The target was 7-methyl-GTP pyrophosphatase from Escherichia coli. The site combined strand residues with surrounding loops and helices, setting acidic and basic side chains beside a small nonpolar patch.

Target sequence: MPKLILASTSPWRRALLEKLQISFECAAPEVDETPRSDESPRQLVLRLAQEKAQSLASRYPDHLIIGSDQVCVLDGEITGKPLTEENARLQLRKASGNIVTFYTGLALFNSANGHLQTEVEPFDVHFRHLSEAEIDNYVRKEHPLHCAGSFKSEGFGITLFERLEGRDPNTLVGLPLIALCQMLRREGKNPLMG

Starting nanobody, numbered sequentially rather than by an antibody scheme: EVQLVESGGRLVRTGGSLRLSCAASGLTFSSTSMSWFRQAPGKEREVVADINKDGTETWHADFVKGRFTISRDNAKNTVYLQMNSLKPEDTAVYYCARMYPYTTDDFDHWGQGTQVTVSS

Computed backbone of the complex, before any changes:
Amino acid sequence: MPKLILASTSPWRRALLEKLQISFECAAPEVDETPRSDESPRQLVLRLAQEKAQSLASRYPDHLIIGSDQVCVLDGEITGKPLTEENARLQLRKASGNIVTFYTGLALFNSANGHLQTEVEPFDVHFRHLSEAEIDNYVRKEHPLHCAGSFKSEGFGITLFERLEGRDPNTLVGLPLIALCQMLRREGKNPLMG
Amino acid sequence: EVQLVESGGRLVRTGGSLRLSCAASGLTFSSTSMSWFRQAPGKEREVVADINKDGTETWHADFVKGRFTISRDNAKNTVYLQMNSLKPEDTAVYYCARMYPYTTDDFDHWGQGTQVTVSS
Repeated sequence: MPKLILASTSPWRRALLEKLQISFECAAPEVDETPRSDESPRQLVLRLAQEKAQSLASRYPDHLIIGSDQVCVLDGEITGKPLTEENARLQLRKASGNIVTFYTGLALFNSANGHLQTEVEPFDVHFRHLSEAEIDNYVRKEHPLHCAGSFKSEGFGITLFERLEGRDPNTLVGLPLIALCQMLRREGKNPLMG
Repeated sequence: EVQLVESGGRLVRTGGSLRLSCAASGLTFSSTSMSWFRQAPGKEREVVADINKDGTETWHADFVKGRFTISRDNAKNTVYLQMNSLKPEDTAVYYCARMYPYTTDDFDHWGQGTQVTVSS
């Protein structure tokens, strides 16, 4: 049974993978995250997930390597981190009464034989209509300047939503666990049997 | 293995200056955006400054604006934080981290930190 590597040292992604109760190690991947000019959001996260997993292949032979990445998209455009309170308010005004979609790429690479599985999973965040006062107060309380889309779904951001729509709530946080379990079973690594 | 190693933290007096360095290895540094964070005792980590992969765009938090400057030398795989007009409230452990401006990721790579102490 090949050993499992998460191509991330993020404590959030590590905590998500720990839910599967299987042994794994974490390692820092190598990737250029800059979007390419003709690359859709789906193509971007697919590429980043795959490149993260494959960047570790030479260092970790005979492993199953997990790569993942995610973008926030509004009105067809990648909505990155706002970095200022003014930009955060602008992003939240644009999101108000709208649907913000997160696209999460997932890759499982078997470095022993070169098998690659990939998937891109959407997750829709339906915002309620927000007043200017609500936006101002949210930005002050949460200070979401390093959160793509200007909110934290795991935190106070729940007060901004009308509903959440997706296959797997873990996908919104950053790792599609239902999809990953399917990929792992195809490689003979069923968490229920380990 | 990707490693980020901070250095240059030490004890300095109020009003003094200090330059922090973060040496990166095991990654393609010229394709990576970088951030400085700090964590004071009993507080959460807070972002101090960001720089994009080629150094053409930077951002600084309001509490350090005009006093701190982030920069990078891609030939040396190093990001810097020039800290001027230091105040006691700047006392913290300073961390460098790989920043992902286009994605939702919260930094896949962190350094071990370097202690800065600003005395009266």

The starting binder engaged mainly through CDR3. Its P101 and T104 made backbone hydrogen bonds with target K81 and Q70, while its D105 and D108 formed salt bridges with target K52. Binder V47, D50 and W59 met target H146. All structures and binding outcomes were computational estimates, and none was measured. Each variant was built on and compared with the best design so far, called the reference.

The substitution T104→L left predicted binding essentially unchanged, and the starting design remained the reference. Threonine had rested against target Q70, V71, F102 and A148. Leucine kept these contacts and the backbone bond and reached target C72, but lacked the hydroxyl that had also bonded to Q70. Extra nonpolar contact may have offset lost hydrogen bonding in this setting.

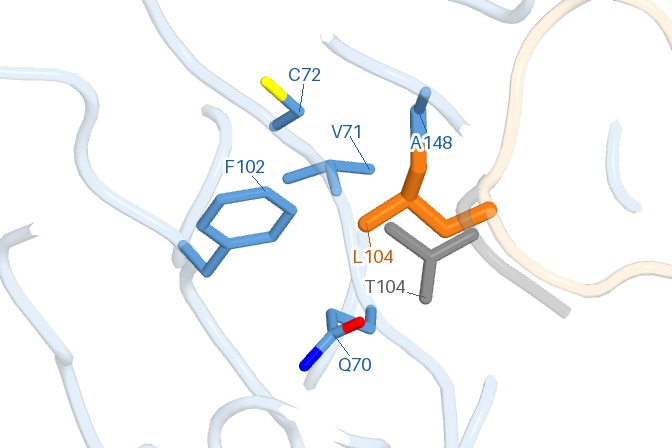
T104→L, with the old side chain in gray, the new one in orange and target Q70, V71, C72, F102 and A148 in blue. Each close-up shows one of several predicted models, with close polar atoms joined by dashes; a bond that most other predictions lack is treated as absent in the text.

D105→Q scored slightly above the reference and replaced it. Aspartate had formed salt bridges with target R13 and K52, but lay close to the acidic target D69. Neutral glutamine lay against target R13 and G174 instead, suggesting that relief from repulsion roughly repaid the lost attraction.

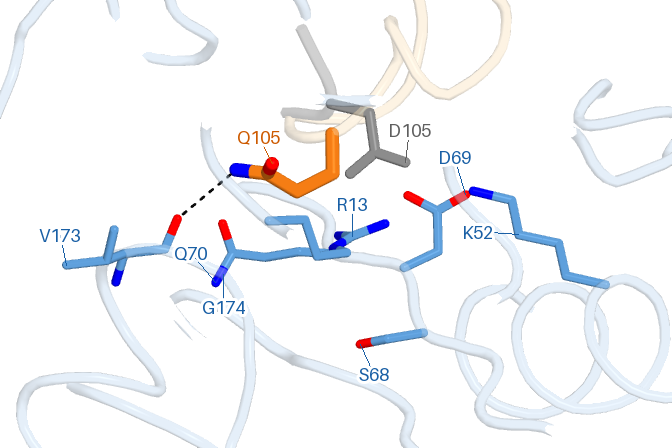
D105→Q near target R13, K52, D69 and G174.

Y100→P/Q105→D ranked level with the reference and was not retained. Proline preserved the tyrosine's contact with target E33 and its backbone bond to target K81, so neither appeared to need an aromatic ring. Aspartate regained its salt bridges, along with like-charged neighbors in target E33 and D69.

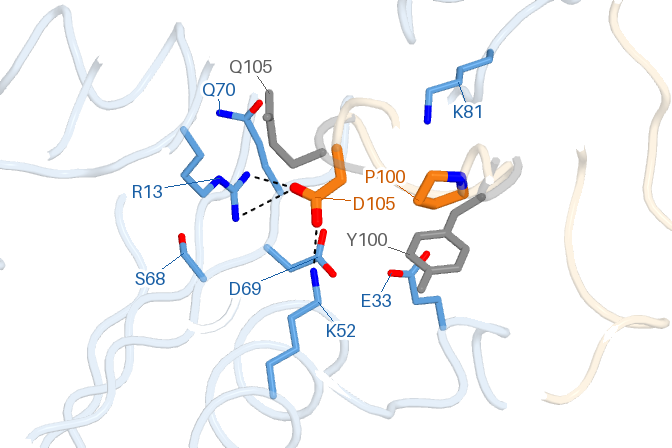
Y100→P/Q105→D among target R13, E33, K52, D69 and K81.

Q105→N was predicted to be tolerated, without gain, so glutamine stayed. The shorter amide left target R13 and G174 and hydrogen-bonded to target E33, while binder W59 lost contact with target L145 and H146. Position 105 thus seemed to accept several polar arrangements.

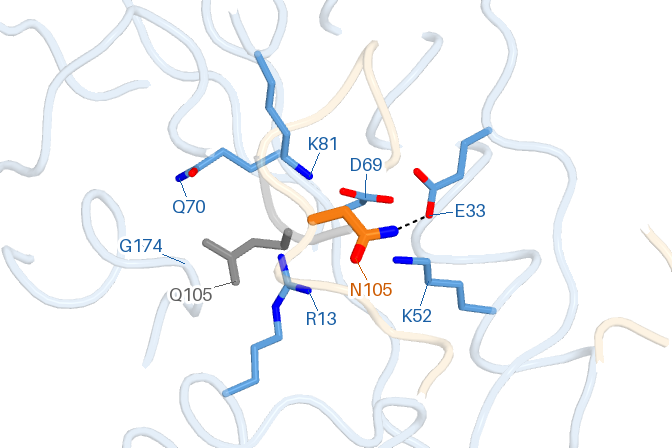
Q105→N beside target R13, E33, K81 and G174.

With D50→T/D108→L, predicted binding was reduced, and the variant was dropped. In CDR2, D50 had hydrogen-bonded to target H146, while D108 in CDR3 had bonded to target S8 and T9 and paired with R13 and K52. Leucine cannot form salt bridges, but the variant could not be placed reliably on the target, and the loss could not be assigned to either substitution.

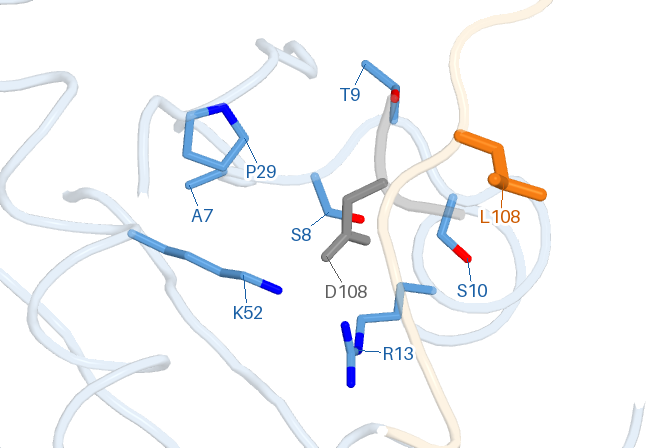
D108→L with target S8, T9, R13, P29 and K52.

Y100→S/D108→A scored about the same as the reference, which was kept. Serine added a hydrogen bond to target E33. Alanine gave up the salt bridges to target R13 and K52 but retained a backbone bond to target T9. New contacts, including one between binder D62 and target H143, may have compensated.

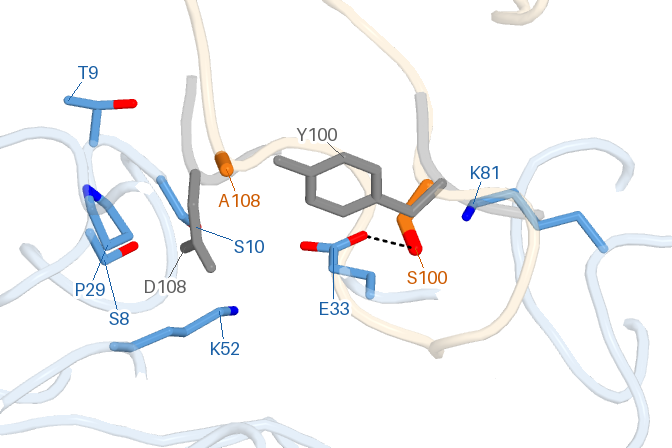
Y100→S/D108→A near target S8, T9, E33, K52 and K81.

For Y100→D/Q105→D/F107→Y/D108→A, predicted binding was about unchanged, and nothing was carried forward. Binder D105 formed salt bridges with target R13 and K52 as position 108 surrendered them. Binder Y107 settled against target W12, which phenylalanine had only grazed. These gains may have been balanced by placing binder D100 close to the acidic target E33 and D69.

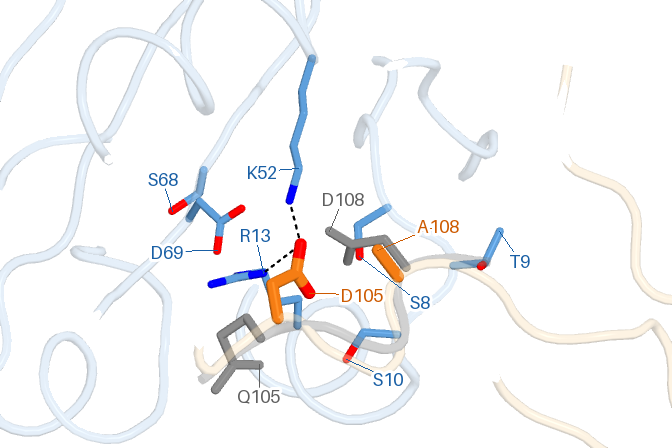
Q105→D/D108→A among target T9, R13, K52 and D69.

Q105→D/D106→E ranked far higher and became the reference. Binder D105 recovered its salt bridges with target R13 and K52, while position 106 exchanged a salt bridge with target K81 for contact with target W12. Because position 105 had reverted, this variant differed from the starting design only by D106→E, which isolated that substitution as the source of the gain. Glutamate's extra methylene may have let it reach the tryptophan and eased the binder's seating, since binder V2, T28 and S31 also gained contacts with target A28, E30 and D32, respectively.

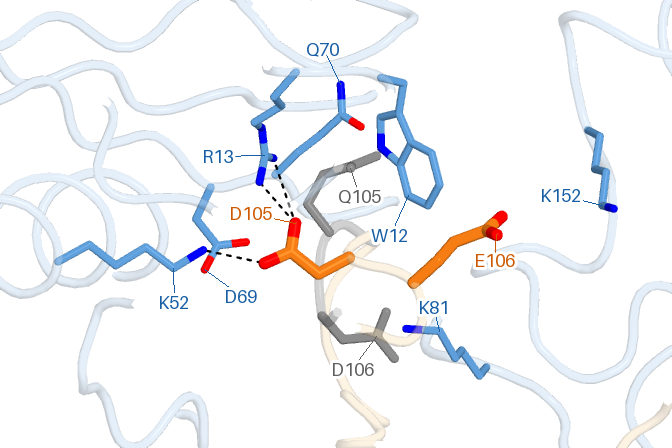
Q105→D/D106→E beside target W12, R13, K52, D69 and K81.

K53→E/M99→F/E106→D/F107→Y was predicted to be strongly damaging and was discarded. Reversing the charge at CDR2 position 53 removed a salt bridge with target D32 and a hydrogen bond to target T34. Binder D106 turned from target W12 back to K81, undoing the earlier advantageous change. Binder F99 added contact with target K81, whereas Y107 only brushed the surface. The changes at 53 and 106 were plausible causes, although this variant did not separate them from the others.

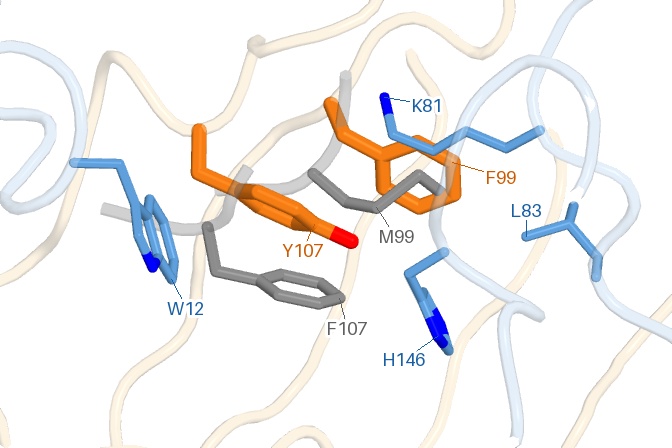
M99→F/F107→Y with target W12, K81, L83 and H146.

K53→Y/Y100→R/E106→L/H109→Y scored far below the reference and was set aside. Arginine formed salt bridges with target E33 and D69 but approached the positive target K52, and binder Y109 bonded to the backbone of target V31. Meanwhile, binder Y53 lost the lysine's polar contacts, L106 left target W12, and the nanobody shifted. New salt bridges evidently did not guarantee a better overall fit in a site of mixed charge.

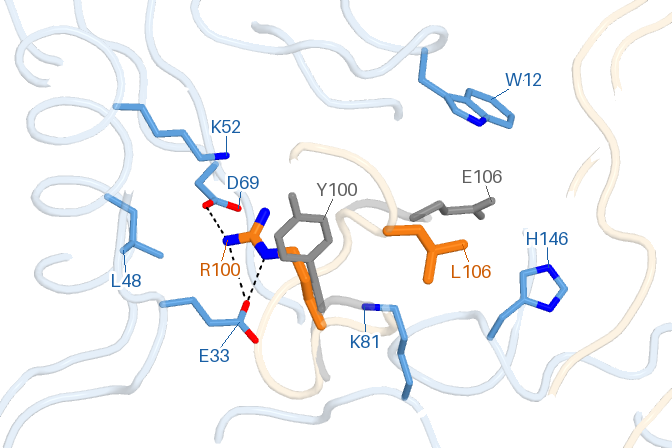
Y100→R/E106→L among target W12, E33, K52, D69, K81 and H146.

T104→L, made on the reference carrying E106, greatly reduced predicted binding and was not kept. Leucine again retained the backbone bond to target Q70 and lost the side-chain bond, while adding contacts with target C72 and A148. This time the nanobody moved, and its V2, T28 and S31 lost their target contacts. The bulkier residue was apparently harder to accommodate here than in the starting design.

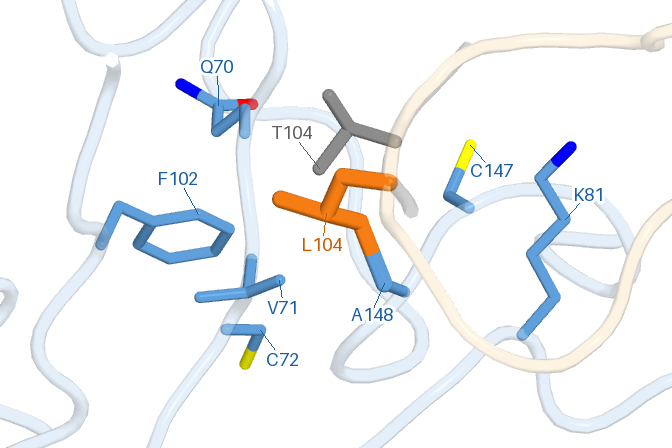
T104→L against target Q70, V71, C72, F102 and A148.

D50→L/P101→R/T103→R/D105→W ranked far lower, leaving the reference in place. The original residues had supplied hydrogen bonds to target H146, K81 and E33 and salt bridges with target R13 and K52. No dependable binding geometry emerged for the variant, so crowding by three large side chains in CDR3 remained only a possible explanation.

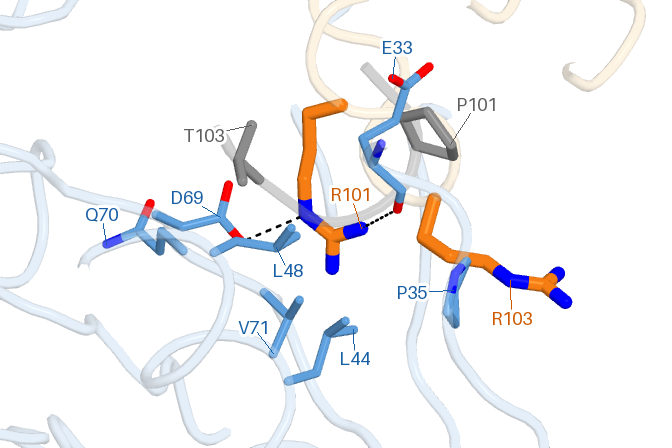
P101→R/T103→R near target E33, D69, Q70 and V71, with the old binder superimposed on the new pose.

With T32→Y/E57→P/M99→F/Y100→P, predicted binding was improved, and the variant became the reference. Two positions without stable contacts joined the interface: Y32 in CDR1 hydrogen-bonded to the backbone of target V31, and P57 in CDR2 rested on target T84. Binder F99 spanned target K81, L83 and H146, where methionine had met only L83, and P100 preserved the tyrosine's contacts. Binder N52 and W59 also gained contacts along target L83 to E85, although those made by binder V2, T28 and S31 were lost. Broader packing around target L83 may explain the gain, but no single substitution could be credited.

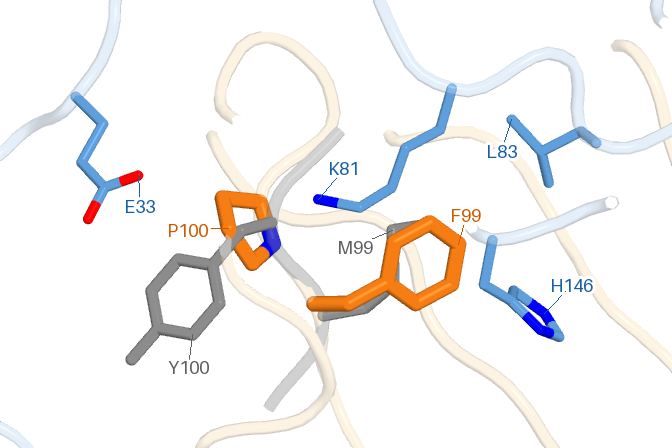
M99→F/Y100→P beside target E33, K81, L83 and H146.

On this reference, T104→L was expected to hurt binding severely, and threonine was retained. Leucine touched the same target residues as threonine, so it lost the side-chain bond to target Q70 without gaining a partner. The nanobody shifted, and its N52 and W59 lost their newly formed contacts. As before, the cost seemed to depend on how the rest of the binder was seated.

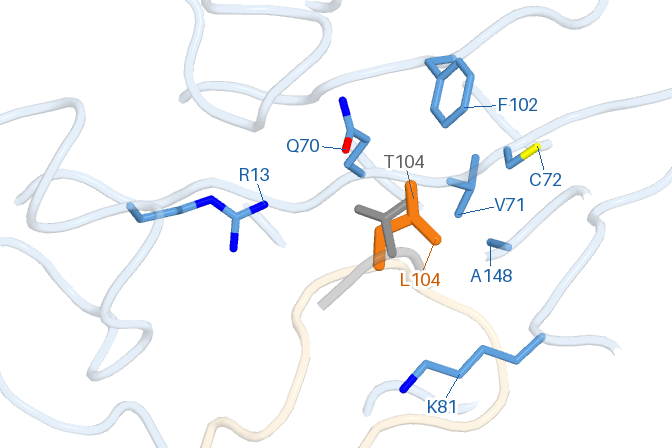
T104→L with target Q70, V71, F102 and A148.

D108→A scored far below the reference and was not adopted. Local contacts did not explain this, since both residues made only a backbone bond to target T9. Elsewhere, binder N52, W59 and T103 lost interactions with target L83, T84 and E33, respectively. Alanine had been tolerated alongside other substitutions in earlier variants, suggesting an indirect effect that depended on the surrounding sequence.

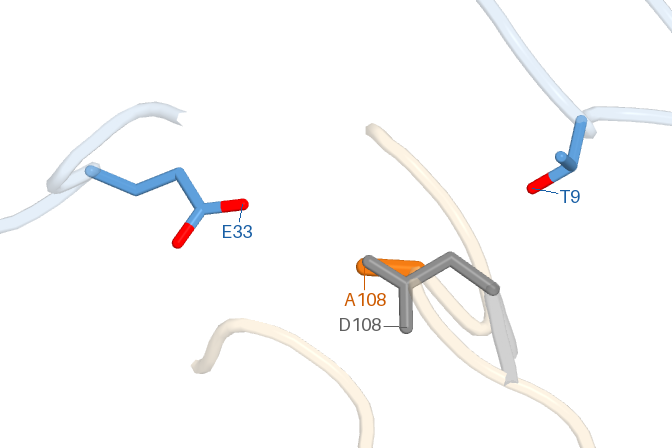
D108→A near target T9 and E33.

The best design overall was therefore T32→Y/E57→P/M99→F/Y100→P/D106→E. It ranked far higher than the starting nanobody, and its interface was predicted with confidence.

Final sequence: EVQLVESGGRLVRTGGSLRLSCAASGLTFSSYSMSWFRQAPGKEREVVADINKDGTPTWHADFVKGRFTISRDNAKNTVYLQMNSLKPEDTAVYYCARFPPYTTDEFDHWGQGTQVTVSS

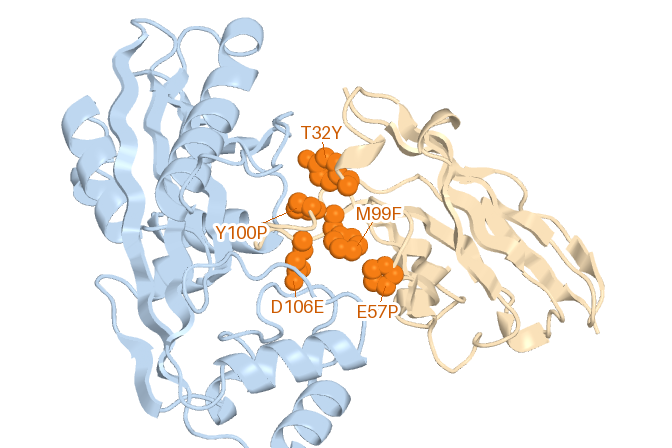
The final complex, with the target in pale blue, the binder in pale orange and side chains differing from the start as orange spheres.

Taken together, the predictions favored a binder anchored by CDR3 backbone hydrogen bonds to target K81, Q70 and T9. Small hydroxyl-bearing threonines suited binder positions 103 and 104, where they bonded to target E33 and Q70 while packing against V71. Glutamate at 106, reaching target W12, gave the clearest individual gain. Position 105 accepted aspartate or a neutral amide, and position 100 accepted several side chains that preserved its backbone bond. Around this core, the favored combination placed aromatic residues at 32 and 99 and proline at 57, with binder D50 and W59 engaging target H146 and the region around E85.

The predictions argued against leucine at 104 and alanine at 108 in the improved designs, despite their earlier tolerance. They also disfavored combinations that replaced binder K53 and E106 together, removed D50, or introduced several bulky residues at 101, 103 and 105.